A tryptophan in a surface loop marks one end of a binding site on MprA, a bacterial response regulator. The starting design, a 77-residue minibinder, meets this site with a helix and neighboring strands.

Target sequence: MAETTILLVDDDDDLLEVNRLALEAAGFGVLIAHHSAEALAIVQQHTIHGIVLDVMMQTRDEGFHLARVLRKTPQTRNVPILMLTGVNAESARQGHPLRLSDDDRDEMWLPVDRFLDKPVSPERLIAMLRELLGE

Starting binder: SNKNLEELPEYELDLDGVTFILKIIVDKDTKDAIVTVTDDDGFTATFTIKKLSSNSIFFEIQIMRVLKKFRDAKEAQ

Here is the predicted structure of the unmutated complex.
């Protein structure tokens, strides 16, 4: 029985399965949501210790908006949020100068604890989660 | 000059019960933009964005950066 439960939020089933298996092998409990409504239902019913949130979902606003909602939800207000993003890779592919970094975090607009640029190895994902959780 | 400028449809954003109205004028050649922000209190300030993106996620990040500056400008008045 895992002591620490991670919520994975992503609409990519293949990525979810890879990350779920790696997190479970590292000793985490894992819950999965494919979109915001499912994630919000899960946090009302379960104690969540960390959230991994993918911003590159079909609805562009959904990932950033969900982070803001989770910070206002009592059950998750203080839960670490790690955002996985393909923004920097896509910006580079398009030749656009935009680079999203931890400096873009904001209590009001982008209230996440860290960004990780995709692709992210399971090992790096686990290491970052343990850092955020104080482990 | 002015003949290369395009005014985008008014952009409205609601956060924490505060409505922001953004008027965005873009130079079609450079993609540089002038963004005028007005909040519910009528405070208005103008900012620039280099290479405003048509990609919706890049655009949102660029707008969030402007709104951070807007908040700082309002707090400094």
């Amino acid at each position: 029985m895992a002591e620490t439960t991670i919520l994975l939020v992503d609409d990519d089933d293949d990525l979810l399965e890879v990350n779920r298996l790696a997190l479970e092998a590292a000793g985490f409990g894992v819950l999965i949501a494919h979109h915001s409504a499912e994630a919000l239902a899960i946090v009302q019913q379960h104690t969540i210790h960390g959230i991994v949130l993918d911003v590159m979902m079909q609805t562009r606003d959904e990932g950033f908006h969900l982070a803001r909602v989770l910070r206002k939800t009592p059950q998750t207000r203080n839960v670490p949020i790690l955002m996985l993003t393909g923004v920097n890779a896509e910006s580079a592919r398009q030749g656009h100068p935009l680079r999203l970094s931890d400096d873009d975090r904001d209590e009001m607009w982008l209230p996440v604890d860290r960004f990780l640029d995709k692709p992210v190895s399971p090992e790096r994902l686990i290491a970052m989660l343990r850092e955020l959780l104080g482990e | 000059s002015n003949k290369n400028l395009e005014e985008l449809p008014e952009y409205e954003l609601d956060l924490d019960g505060v409505t922001f109205i953004l008027k965005i004028i873009v130079d079609k050649d450079t993609k540089d933009a002038i963004v005028t922000v007005t909040d519910d209190d009528g405070f208005t300030a103008t900012f620039t964005i280099k290479k405003l993106s048509s990609n919706s996620i890049f655009f949102e990040i660029q707008i969030m950066r402007v709104l951070k500056k807007f908040r700082d400008a309002k707090e400094a008045q």

All structures and binding effects described here are computed, not measured. Each round changes the parent, the best design so far. Residues of MprA are marked as the target's; all others are the binder's.

Round 1 makes S53Y, in a loop touching target H96, and I57Y, in the helix against target M56 and F64. Judged against the parent, the pair confers diminished predicted binding and is dropped. Y53 keeps its contact, but Y57 trades target F64 for target R60 and V87, and E60 also leaves that phenylalanine. The ring at 57 may be too bulky.

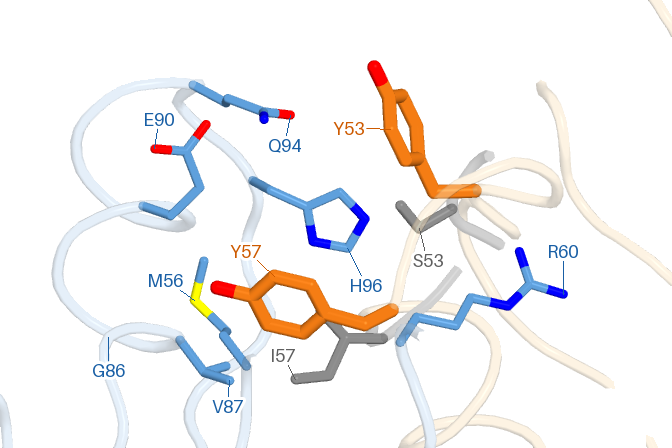
I57Y and S53Y near target M56, R60, V87 and H96, with old side chains gray, new ones orange and target residues blue. Throughout, dashed lines are the polar contacts of just the one model drawn; the text counts only contacts that most of the models share.

Round 2 combines D16N, at a loop aspartate salt-bridged to target K72, with E75K, at a helix position lacking steady contact. The changes probably do not alter modelled affinity, and the parent stays. N16 hydrogen-bonds to target K72 and touches target M108, perhaps compensating for the salt bridge.

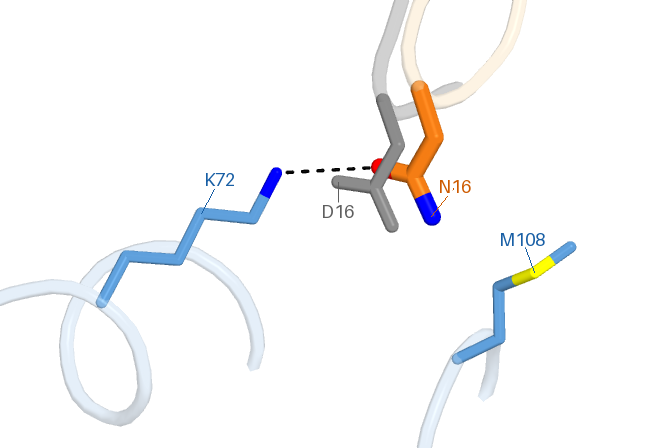
D16N beside target K72 and M108.

Round 3 makes F58L and L67W in the helix. F58 lies among target V87, E90, S91, H96 and L98, and L67 rests on target W109. Compared with the parent, the pair produces roughly equivalent predicted binding and is not kept. L58 reaches only target S91 and H96, while W67 meets target M108. L15 and F20 leave target W109 as I61 gains it. These contacts do not explain the tolerance.

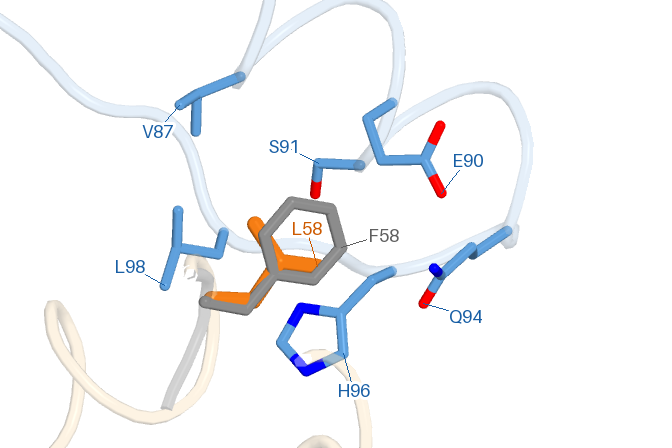
F58L among target V87, S91, H96 and L98.

Round 4 makes L15Q, at a strand leucine lying against target M108 and W109. The change confers improved predicted binding and is carried forward. Glutamine retains both contacts and hydrogen-bonds to the backbone of target M108, while M64 gains target L110. The amide likely satisfies a polar backbone group that leucine cannot.

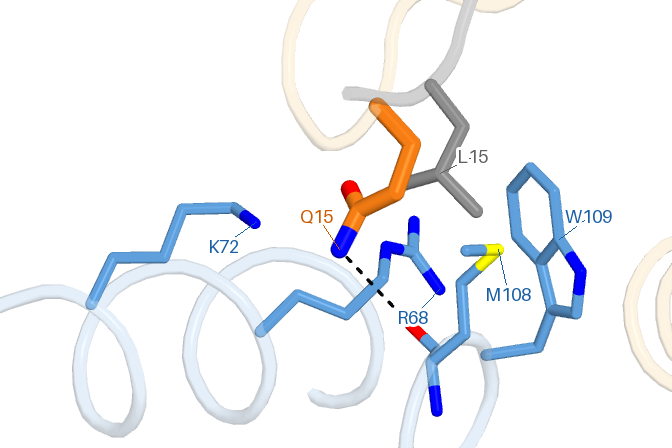
L15Q beside target M108 and W109.

Round 5 pairs N55D with I57V. Loop residue N55 only grazes target Q94, and I57 now sits loosely among target V55, M56, D61, F64 and V87. Per the model, the pair probably boosts affinity, giving a new parent. D55 forms a salt bridge with target R60 and a hydrogen bond with target Q94, despite the like charge of target E90 nearby. V57 nestles against target M56, R60, F64 and V87. Charge pairing, a closer fit or both could be responsible.

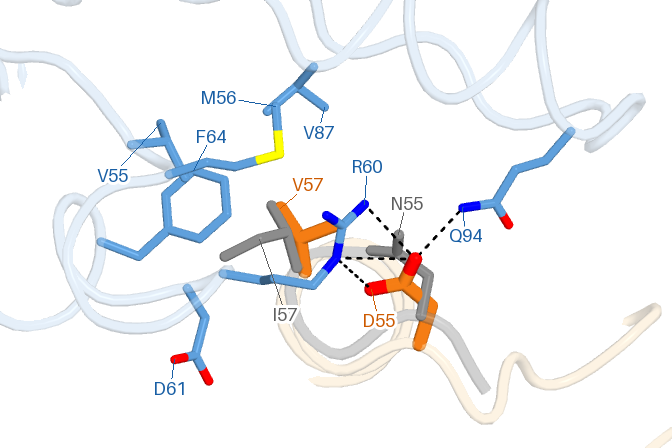
I57V and N55D near target M56, R60, F64, V87 and Q94.

Round 6 makes F58Y and K68E. F58 contacts target V87, E90, S91, Q94 and L98; K68, further along the helix, touches target D106 and hydrogen-bonds to the backbone of target D103 and R105. The pair produces far looser predicted binding and is discarded. No reliable pose emerges, so contacts cannot be read, though repulsion between glutamate and the acidic target loop is plausible.

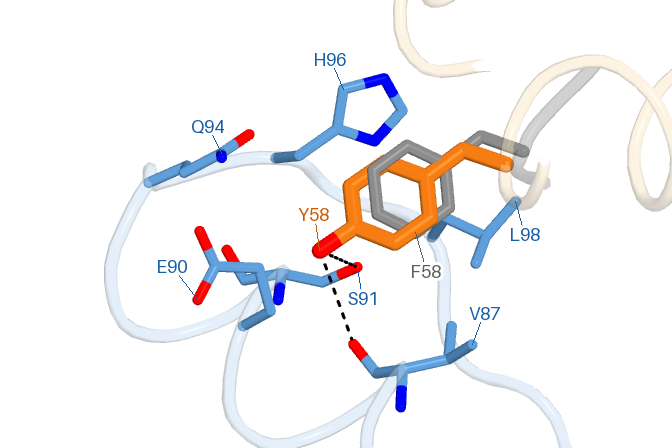
F58Y with target V87, E90, S91, Q94 and L98.

Round 7 makes V57Y, where valine meets target M56, R60, F64 and V87, and Q62R, at a helix contact with target L98. The pair confers diminished predicted binding, and the parent stands. R62 keeps its contact, while Y57 lies against target M56, G86, V87 and E90. D55 loses its salt bridge to target R60, suggesting that the ring disturbs its neighbors.

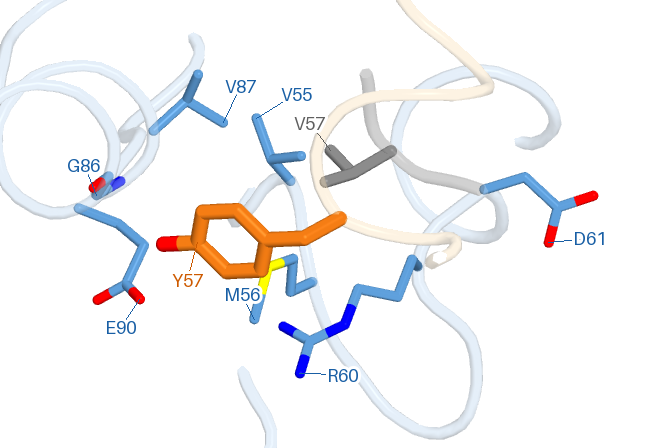
V57Y near target M56, R60, G86, V87 and E90.

Round 8 applies F58L and L67W to the current parent, again replacing contacts with the patch around target V87 and with target W109. Here the pair probably lowers modelled affinity and is rejected. L58 touches only target S91 and H96, and W67 meets target M108, while Q15 loses its backbone hydrogen bond and packing. That bond did not exist to be lost in round 3, which may explain the difference.

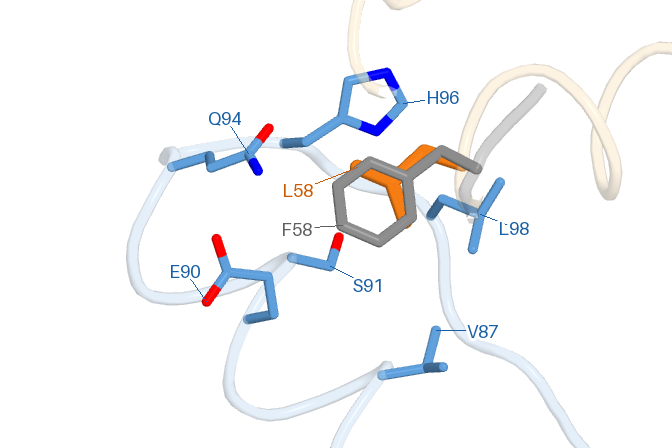
F58L with target V87, S91, Q94, H96 and L98.

Round 9 makes K68N alone, replacing the lysine that touches target D106 and bonds to the backbone of target D103 and R105. Compared with the parent, it produces far looser predicted binding and is dropped. N68 still touches target D106, but the backbone bonds vanish. This acidic loop appears to need a long, positively charged partner.

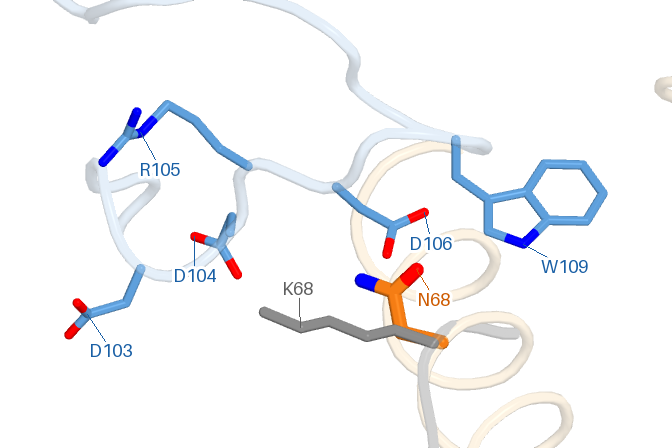
K68N beside target D103, R105 and D106.

Round 10 joins L13I, at a strand contact with target W109, to V57Y, at the valine against target M56, R60, F64 and V87. The pair confers diminished predicted binding and is set aside. I13 keeps its contact. Y57 hydrogen-bonds to the backbone of target G86 but loses target M56 and F64. Tyrosine again seems a poor fit, although each test has included another change.

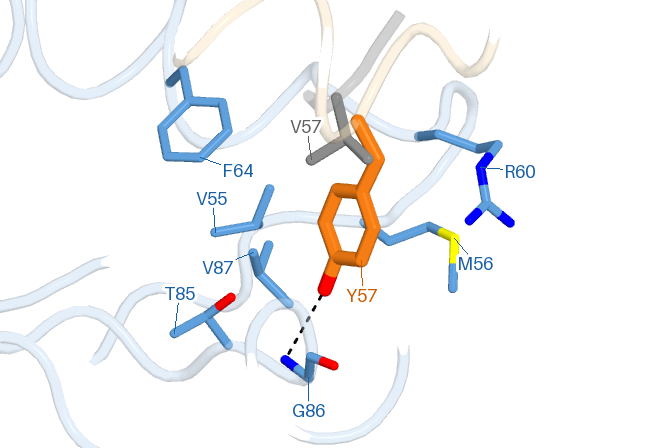
V57Y among target V55, M56, R60, F64, G86 and V87.

Round 11 makes D55L and F58Y. D55 pairs with target R60 and Q94, and F58 spans the patch from target V87 to target L98. Per the model, the changes probably lower affinity, so neither is kept. L55 merely brushes target Q94, and Y58 hydrogen-bonds to target S91 but leaves target L98. Losing the salt bridge or that nonpolar contact may outweigh the new bonding.

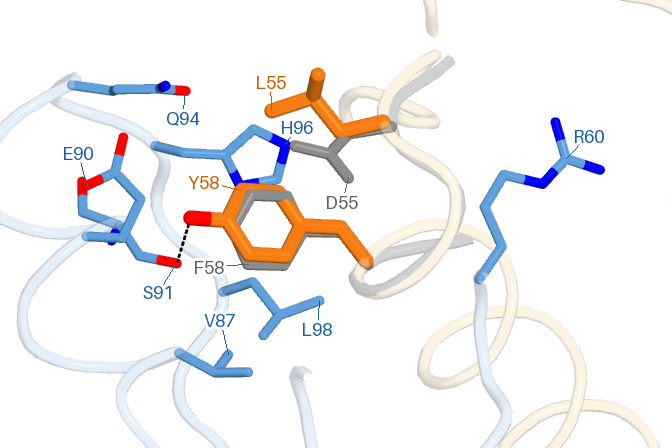
F58Y and D55L near target R60, S91, Q94 and L98.

Round 12 makes L67I, at the leucine on target W109, and K68Y, at the lysine bonded to the target's acidic loop. Together they produce far looser predicted binding and are discarded. I67 has no steady contact, and F20 also leaves target W109. Y68 touches target D106 without bonding to the backbone, echoing asparagine and suggesting that bulk cannot replace charge.

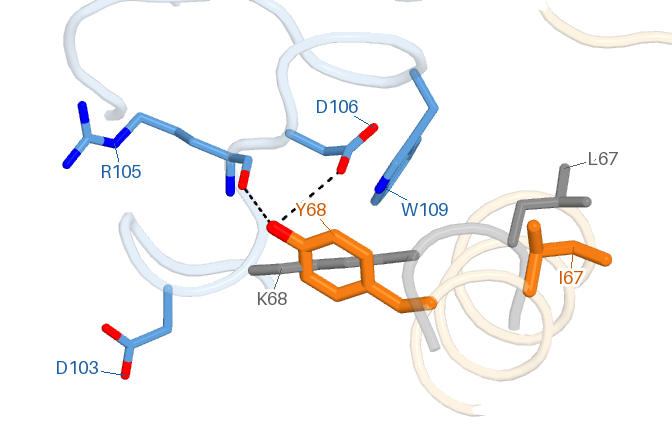
K68Y and L67I beside target D103, R105, D106 and W109.

Round 13 makes I61V, in the helix against target F64, L98 and L100, and Q62P, next door against target L98. Judged against the parent, they confer diminished predicted binding and are dropped. Both positions keep their partners, but D55 loses its bond to target Q94 and V57 leaves target M56. Proline, which lacks a backbone amide hydrogen, may distort the helix, or valine may underfill the space.

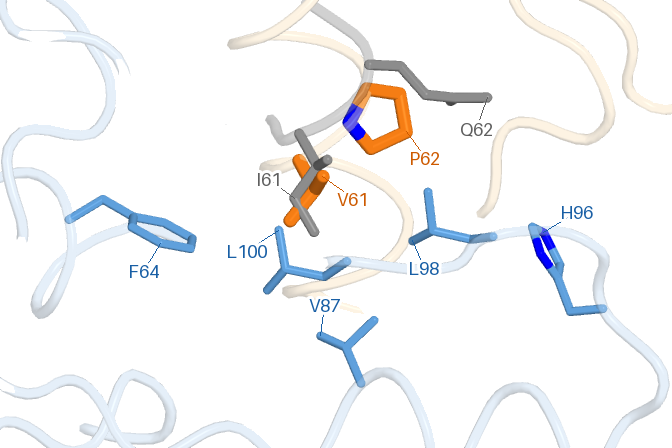
I61V and Q62P with target F64, L98 and L100.

Round 14 makes E60Y and K68R. Helix residue E60 touches target F64 and salt-bridges to target R68, but sits against the like-charged target D61; K68 holds the backbone of target D103 and R105. The pair probably boosts modelled affinity and is carried forward. Y60 lies on target F64 and H65 and hydrogen-bonds to the backbone of target W109. Binder R68 keeps the bond to target D103 and adds a salt bridge to target D106, while D14 and Q15 gain hydrogen bonds to target R68. Relieved repulsion, aromatic packing and charge pairing may all contribute, so neither change can be credited alone.

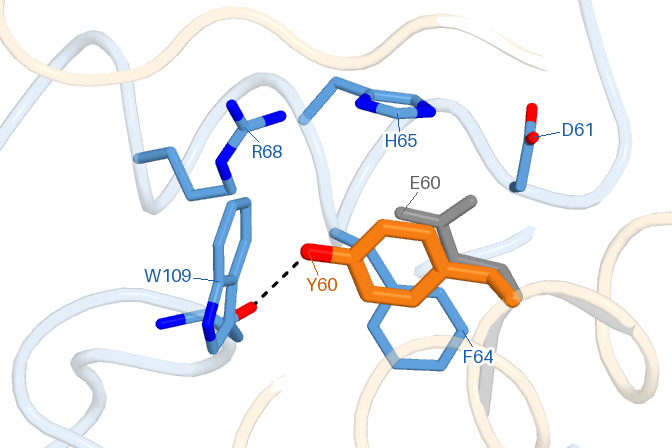
E60Y among target D61, F64, H65, R68 and W109.

Round 15 makes L13T, at the strand leucine on target W109, and K51Y, at a loop lysine now skimming target H96. The pair produces looser predicted binding, and the parent remains. T13 keeps its contact and Y51 engages target H96 and P97, but Y60 loses its bond to target W109. That loss, or poorer cover of the tryptophan by small, polar threonine, may be the cost.

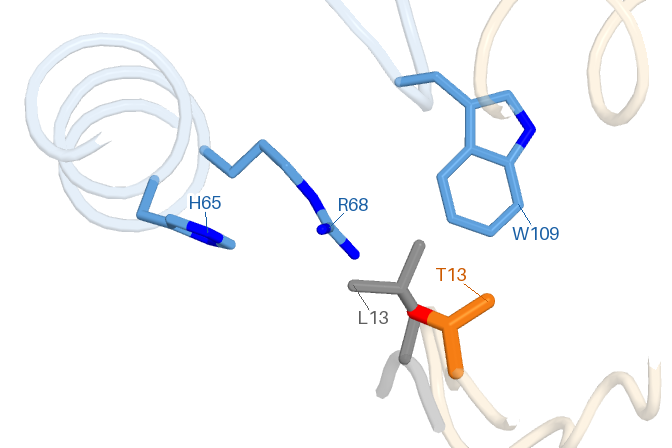
L13T near target H65, R68 and W109.

Round 16 makes F20L, at a strand contact with target W109, and F58R, at the ring among target V87, E90, S91, Q94, H96 and L98. The changes confer diminished predicted binding and are rejected. L20 still touches the tryptophan. R58 hydrogen-bonds to target S91 and Q94 but leaves target V87 and E90, and D55 loses its own bond to target Q94. Polar bonds seem a poor substitute for the ring's packing.

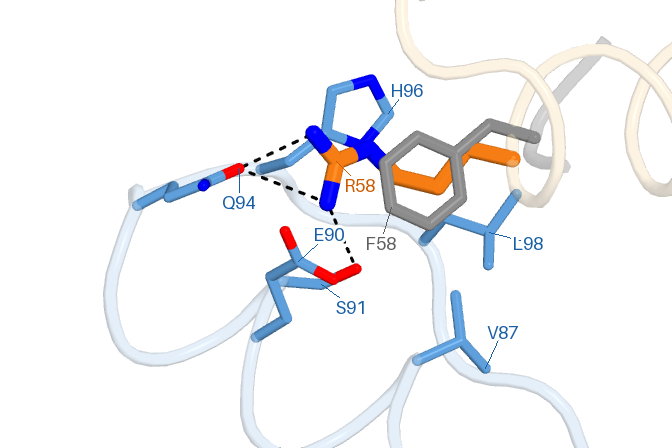
F58R among target V87, S91, Q94, H96 and L98.

Round 17 makes F20W, enlarging the ring that rests on target W109. Per the model, it probably does not alter affinity, and the parent stays. W20 adds contact with target M108, but Q15 loses its hydrogen bond there, so gain and loss may cancel.

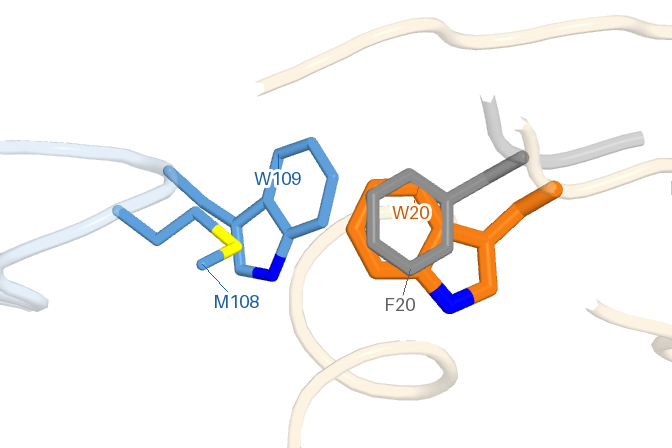
F20W beside target M108 and W109.

Round 18 makes S56P, at a serine touching target D61 from the start of the helix. The change produces about equivalent predicted binding and is not adopted. P56 touches target R60 and D61. Proline is probably tolerated because a helix's first turn does not need its amide hydrogen.

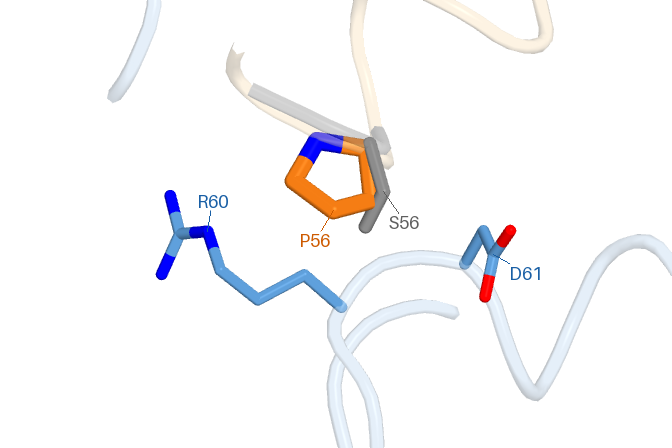
S56P beside target R60 and D61.

Round 19 makes D14Y and M64W. Strand residue D14 bonds through its backbone to target R68, and helix residue M64 contacts target D104, W109 and L110. Judged against the parent, the pair confers diminished predicted binding and is dropped. Y14 has no steady contact. W64 meets target F64, R68, W109 and L110, but L13 leaves target W109 and Q15 loses its bond to target R68. The large ring may crowd the strand away.

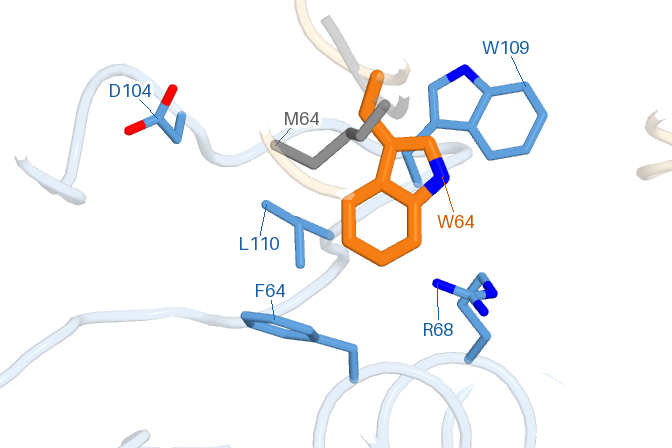
M64W among target F64, R68, D104, W109 and L110.

The best design is therefore that of round 14, carrying L15Q, N55D, I57V, E60Y and K68R. It is predicted to bind far better than the starting design, with a confidently modelled interface.

Final binder: SNKNLEELPEYELDQDGVTFILKIIVDKDTKDAIVTVTDDDGFTATFTIKKLSSDSVFFYIQIMRVLRKFRDAKEAQ

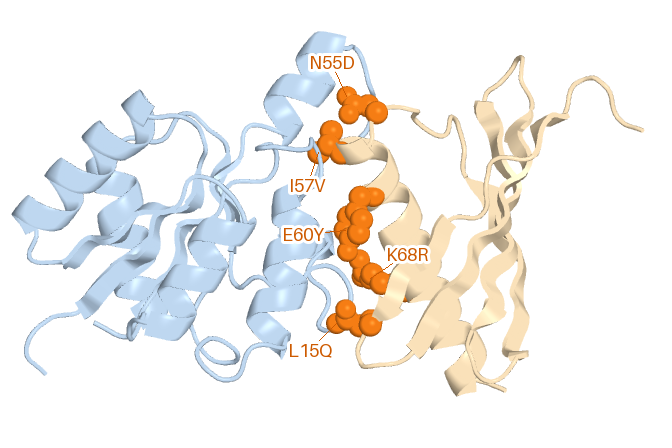
The final complex, with the target pale blue, the binder pale orange and side chains that differ from the start as orange spheres.

The predictions favor a nonpolar center with well-matched polar edges. V57, F58 and I61 cover the surface around target F64, V87 and L98, where a compact side chain at 57 and phenylalanine at 58 appear to fit best. L13, F20, M64 and L67 surround target W109 with nonpolar groups, while Q15 and Y60 combine packing with hydrogen bonds to the adjacent target backbone. At the edges, D55 complements target R60, and R65, R71 and a long, positive side chain at binder position 68 face the loop bearing target D103, D104 and D106.

The predictions argue most strongly against a neutral or acidic residue at binder position 68. On the weaker evidence of paired changes, they also disfavor tyrosine at 57, polar groups at 58, leucine at 55, proline within the helix, and bulky residues at 64 or 67 that may disturb the bonds of Q15.